Substitutions in a nanobody against a bacterial endonuclease-domain protein

The target is an endonuclease domain-containing protein from Bacteroidia, and the sequence shown may be one domain of it: MKYSEIKARASELRKNQTPSEKLLWQNLRKHKLIGKKFLRQHPIVYESRGNEHFFFVPDFYCAQVKLAVELDGKIHEKTIERDTHRDSILNSMGIRIVRINNEELMDMDSVLKRIELALKQ

The binder is a nanobody, numbered like the target sequentially along the chain shown, and it began as: QVQLVESGGGLVQAGGSLRLSCAASGRIFSIVQVGWFRQAPGKEREIVGAIDLYENATYYADSVRGRVTISRDYAQNTVYLQMNSLKPEDTAVYYCAANNVIGDDDLGDEEDYQYWGQGTQVTVSS

Predicted complex (target, then binder):
Amino acid sequence: MKYSEIKARASELRKNQTPSEKLLWQNLRKHKLIGKKFLRQHPIVYESRGNEHFFFVPDFYCAQVKLAVELDGKIHEKTIERDTHRDSILNSMGIRIVRINNEELMDMDSVLKRIELALKQ
Amino acid sequence: QVQLVESGGGLVQAGGSLRLSCAASGRIFSIVQVGWFRQAPGKEREIVGAIDLYENATYYADSVRGRVTISRDYAQNTVYLQMNSLKPEDTAVYYCAANNVIGDDDLGDEEDYQYWGQGTQVTVSS
């Protein structure tokens, strides 16, 4: 995907928040969790071949500690091998991933404590 | 995974010019933006300027606008900070930093940069 197309897609994702994304974002925005800055729906480029760029768009990302947070709104069928490959690439970049099921947001204090522990590692 | 090394610092007379270099190595394909920062003794580190590597767009802090130019060399994976009309208040340790996130800010904040060089001292004598 070309750079300009990636930027346009990310802008669209930021405009179209799920309820779960909105709920967690209200607790992460403006440095609310231990003073760390999170970005929402910003692409991370992990490979480029000429004008073709390969990227990952975490739901939330803290660049200071290279921590991505992903909400499970993806149902799916996405196989463990695909997720494992993506995780392997991101780990090679030093990016850690915390995955949170949408149902876990019913206990926001527990979710925030888990993210906080990951931020401190 | 990305290593940055600054060079080109030193002592220069007021009114003079200096070019700093930031050489990148490692997983350089992921770098989206390079920023130049400086920290004077007893002060907070501040951004000087940035370049978006995919769009070749440059951004500058108001404190240095018109006196600095950021450029790049694709073949050497190097970003330059050309500083002209240097003043004693430009004395600082200068850092280059890299960001692999596609953002929508002109300069970004220090917290957005994930990879940092060791810094190079610039001293401007009166």

Structures and binding changes alike were computed, and no measurement has confirmed the direction of any change.

Consider Q33A, in CDR1. Relative to the starting design, the affinity of this binder for the target was predicted to be lowered. Q33 had no steady contact with the target, and the model reached no dependable pose for the variant. The contacts therefore do not explain the result, and the starting design remained the current lead.

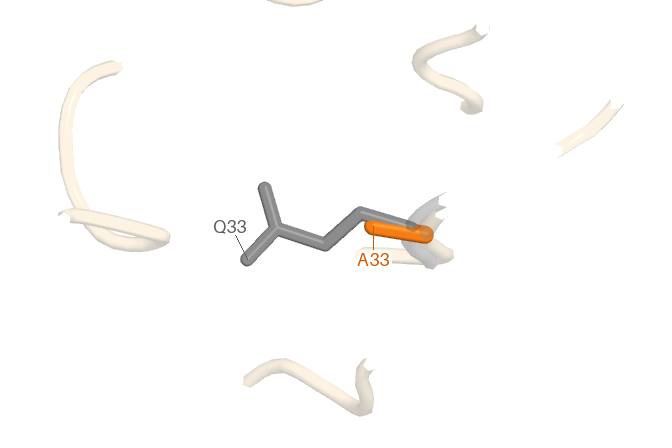
Q33A in close-up, with the old side chain gray and the new one orange; no target residue, which would be blue, lies close enough to be drawn. The close-ups each come from a single predicted structure, whose polar contacts are dashed; the text follows the consensus of the predictions, so the two can differ.

The second trial joined Y54R in CDR2 to Q114R in CDR3. With both installed, the binder was predicted to be far inferior to the current lead, which was kept. Y54 had packed on target Y3 and H53 and hydrogen-bonded to S48; Q114 had bonded to Y61 and packed on Y61 and A63. No reliable pose replaced these. Arginine 114 would put a large charged group beside small A63, a possible reason, but the two substitutions were not separated.

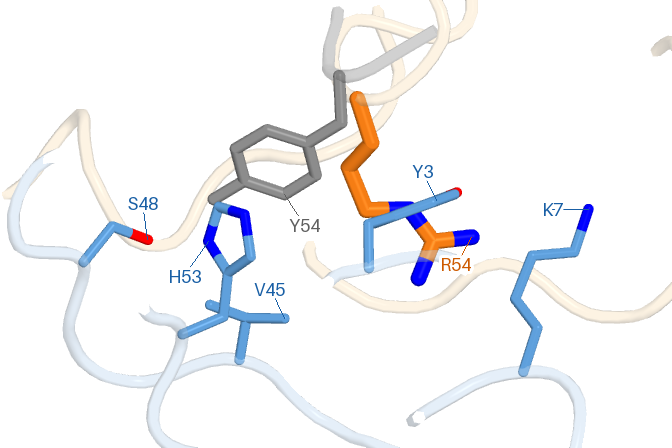
Y54R, laid onto the earlier design's pose, near target residues Y3, K7, V45, S48 and H53.

Next came F29H + E55L + D112Q, one substitution in each CDR. The triple variant was predicted to bind more weakly than the current lead and was not carried forward. H29 formed backbone hydrogen bonds with target S48. L55 still packed on Y3 but lost the salt bridge of E55 with K7, and Q112 lost that of D112 with K37. Removing negative charge beside target lysines may have cost affinity, though the trial cannot say which substitution mattered.

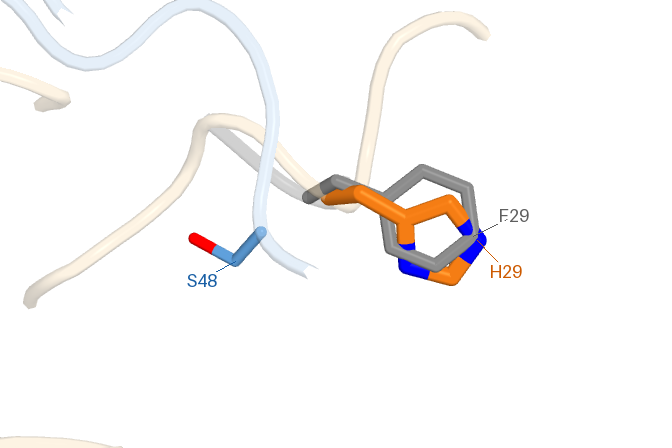
F29H near target residue S48.

N100I + V101I + E111D, all in CDR3, was expected to lower affinity for the target, so the current lead stood. N100 had paired backbone to backbone with target V45; I100 packed on I44 instead. I101 kept the valine's contacts with H42, I44 and Y61. D111 still packed on K37 and Q64, but exchanged a hydrogen bond to H31 for one to Q64. The lost backbone pairing at 100 is a plausible cause, unproven in a joint change.

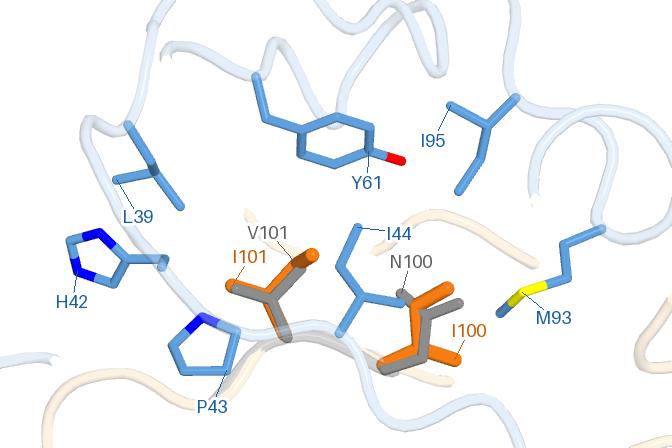
N100I and V101I among target residues L39, H42, P43, I44, Y61, M93 and I95.

V32T changed a single CDR1 residue. Predicted binding by this variant trailed that of the current lead by a wide margin, and it was set aside. V32 had packed on target Y3, and no trustworthy pose was found with threonine. The two side chains are similar in size, so the likelier problem is a polar hydroxyl where a purely hydrophobic group had been.

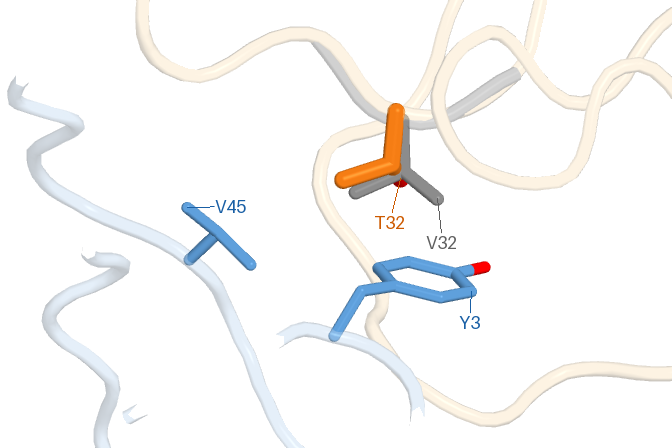
V32T, laid onto the earlier design's pose, near target residues Y3 and V45.

Consider I28T + Y54K + E111D. Relative to the current lead, predicted affinity was neither clearly raised nor lowered, and the combination was not adopted. Residue 28 had no steady target contact in either form. K54 lost the tyrosine's hydrogen bond to S48 yet still packed on Y3 and H53, perhaps because lysine has a long hydrocarbon stem. D111 again took a hydrogen bond to Q64 in place of the one to H31.

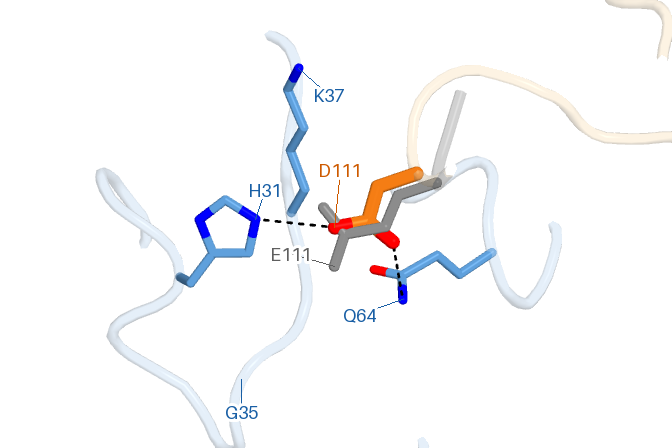
E111D near target residues H31, G35, K37 and Q64.

With Q114M installed in CDR3, the binder was predicted to be about equivalent to the current lead, which did not change. Methionine gave up the glutamine's hydrogen bond to target Y61 and its packing on A63, but kept packing on Y61 and reached K66 and I95. Added hydrophobic contact may have offset the lost polar one.

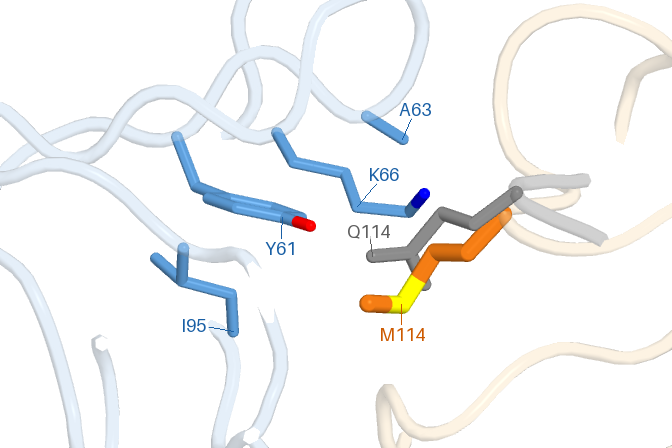
Q114M near target residues Y61, A63, K66 and I95.

G103D placed an acidic side chain near the middle of CDR3. The variant was predicted to bind far more weakly than the current lead and went no further. G103 had only brushed target K7 and H42, and the model gave no dependable pose for D103. A nearby lysine might seem to welcome an acid, so the added bulk, or the loss of glycine's flexibility, is the likelier difficulty.

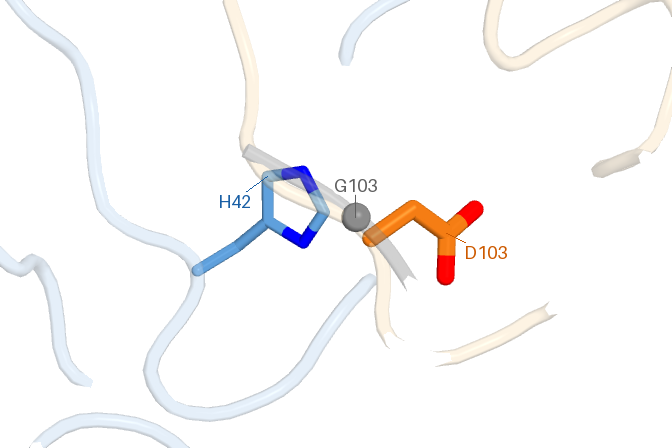
G103D near target residue H42.

Y115K, at the far end of CDR3, was expected to lower affinity for the target, and the current lead was retained. Y115 had packed its aromatic ring on target K66. Lysine would bring a second positive charge towards that residue, and repulsion may be why no confident pose emerged.

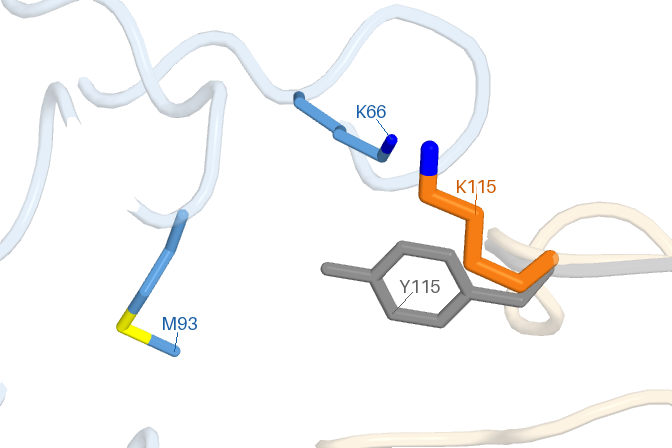
Y115K, laid onto the earlier design's pose, near target residues K66 and M93.

D112K reversed a charge in CDR3. Predicted binding by this variant surpassed that of the starting design, and it became the current lead. The local contacts do not explain this: D112 had a salt bridge with target K37, whereas K112 only grazed A63. Elsewhere, Q1 and F29 gained backbone pairings with S92 and S48, and S30 packed on V45. V32 moved its packing from Y3 to V45, and V101 lost contact with I44. The new backbone pairings may have helped.

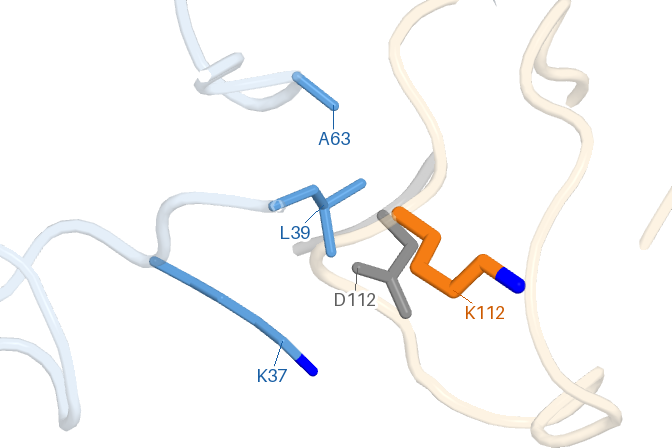
D112K near target residues K37, L39 and A63.

Consider F29S + Y54F + G103P, built on the D112K design. Relative to the current lead, predicted affinity was lowered, and none of the three was kept. S29 preserved the backbone hydrogen bonds with target S48. F54 still packed on Y3, S48 and H53 but lost the tyrosine's hydrogen bond to S48. P103 lay loosely against Y3 and K7, and Q1 lost its pairing with S92. Proline's rigidity in place of a flexible glycine may have been the burden, though the trial does not isolate it.

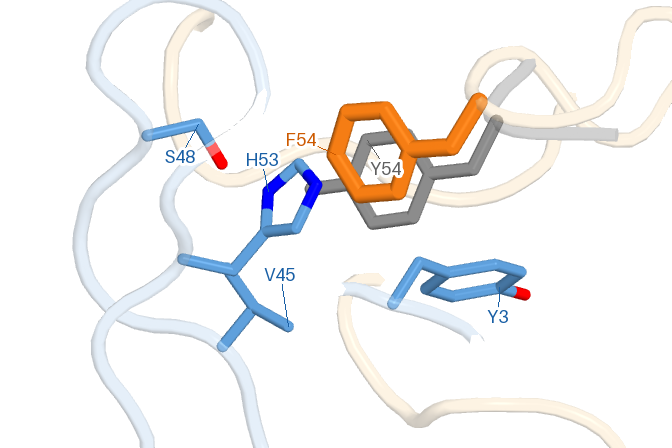
Y54F near target residues Y3, V45, S48 and H53.

D52G + Y54G stripped two side chains from CDR2. With both installed, the binder was predicted to be roughly equivalent to the current lead, which stayed in place. The hydrogen bond of D52 to target Y3 disappeared, as did most of the contact made by Y54. R27 also lost its contacts with Y46, S92 and M93. In exchange, I31 packed on V45, Y46 and E47, which may have compensated.

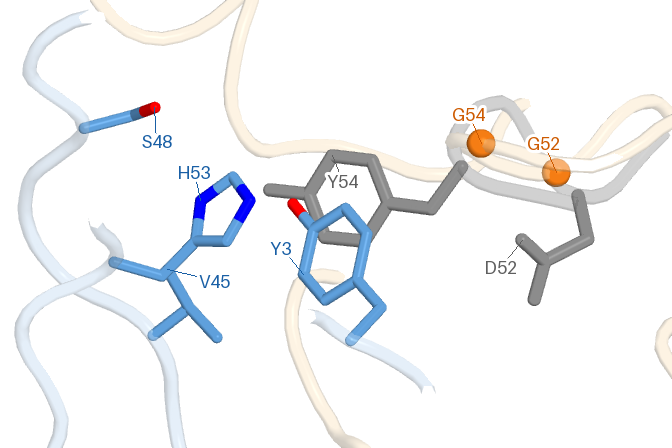
D52G and Y54G near target residues Y3, V45, S48 and H53.

V32I + N100T paired a CDR1 change with one in CDR3. The variant was predicted to bind more weakly than the current lead and was dropped. I32 packed on target Y3 rather than V45. T100 lost the backbone pairing with V45, and F29 lost its own with S48, though F29 now packed on Y46 and E47. The missing backbone pairings are a reasonable explanation, but the substitutions were not tested apart.

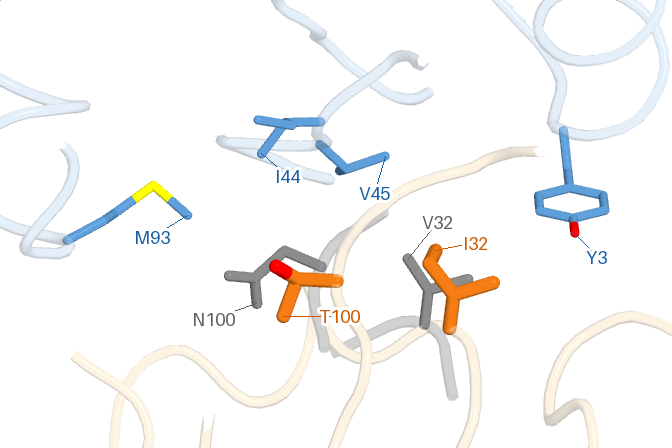
V32I and N100T near target residues Y3, I44, V45 and M93.

F29S + Q114A was expected to raise affinity for the target, and both substitutions were carried forward with D112K. S29 kept the backbone hydrogen bonds with S48, while its side chain added one to the backbone of S48 and packed there. A114 lost the glutamine's bond to Y61 but still packed on A63 and K66, and its backbone bonded to K66. A small polar residue at 29 may suit S48 better than a phenylalanine, though the credit cannot be divided.

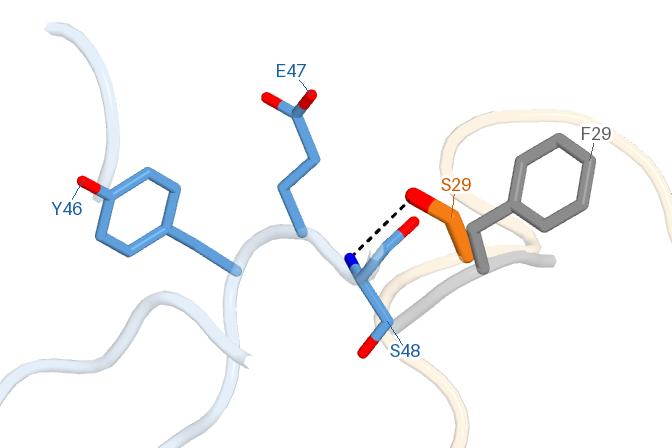
F29S near target residues Y46, E47 and S48.

V32I + I102S came next. Predicted binding by this variant trailed far behind that of the current lead, which was unchanged. I102, in CDR3, had packed on target Y3, I6, K7, P43 and V45 and paired through its backbone with P43. No reliable pose was found for the variant. Serine is too small and polar to replace such broad hydrophobic contact, which probably explains much of the loss, though V32I was also present.

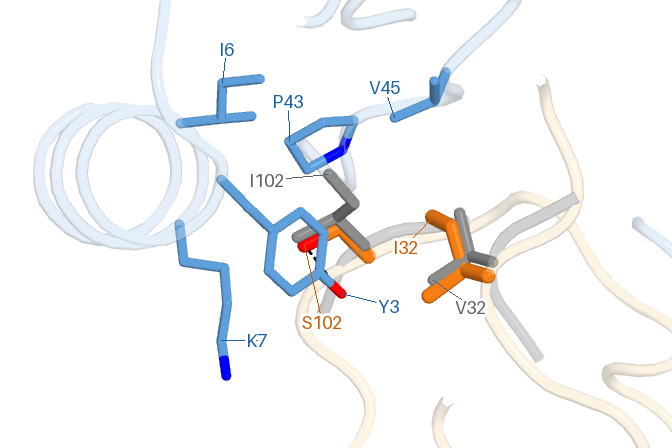
V32I and I102S near target residues Y3, I6, K7, P43 and V45.

Consider I28T + V32I + Y54I. Relative to the current lead, predicted affinity was raised, and all three were carried forward. T28, like I28, made no steady contact. I32 packed on V45, as valine had. I54 lost the tyrosine's contacts with S48 but still packed on Y3 and H53. E55 lost its salt bridge with K7, and S29 packed on E47 instead of S48. The larger hydrophobic group at 32 may have helped, but the contacts do not settle which change mattered.

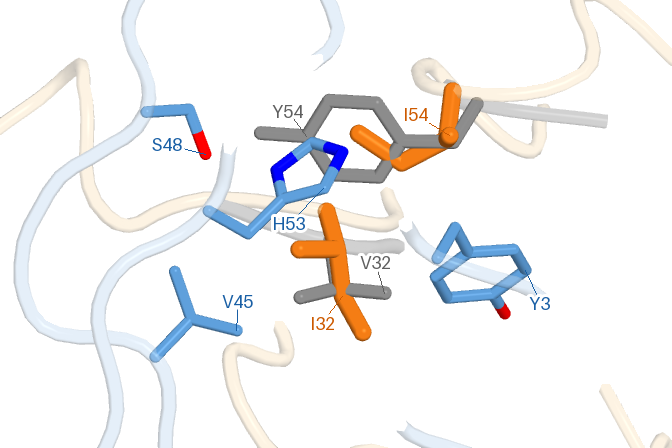
V32I and Y54I near target residues Y3, V45, S48 and H53.

That variant was the overall best, predicted to bind far more strongly than the starting design. It carries I28T, F29S, V32I, Y54I, D112K and Q114A: QVQLVESGGGLVQAGGSLRLSCAASGRTSSIIQVGWFRQAPGKEREIVGAIDLIENATYYADSVRGRVTISRDYAQNTVYLQMNSLKPEDTAVYYCAANNVIGDDDLGDEEKYAYWGQGTQVTVSS

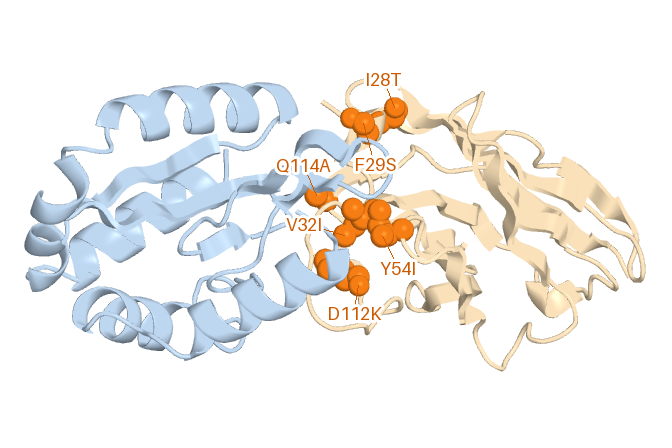
The whole final complex, with the target pale blue, the binder pale orange and the side chains that differ from the start shown as orange spheres.

For this target, the predictions favor a binder that keeps I102 as a large hydrophobic anchor against Y3, I6, K7, P43 and V45, and a purely hydrophobic side chain at 32, where threonine fared badly. They favor keeping N100, whose backbone pairs with V45; both variants that replaced it lost that pairing and ranked lower, though always alongside other changes. G103 is best left as glycine, since aspartate failed alone and proline failed in company. Y115 should stay aromatic beside K66, not become lysine.

Other positions are more forgiving. Position 54 accepted lysine or glycine in combinations that held level, and isoleucine in one that improved, so its tyrosine is not essential. At 114, methionine held level and alanine was part of a gain, whereas arginine appeared in a failure. Serine at 29 is compatible with the S48 backbone contacts. Acidic residues near target lysines are sensible, as with D109 and K37 or D105 and K7 in the final model, but D112K warns against judging by charge alone. Finally, Q33 deserves caution despite touching nothing on the target.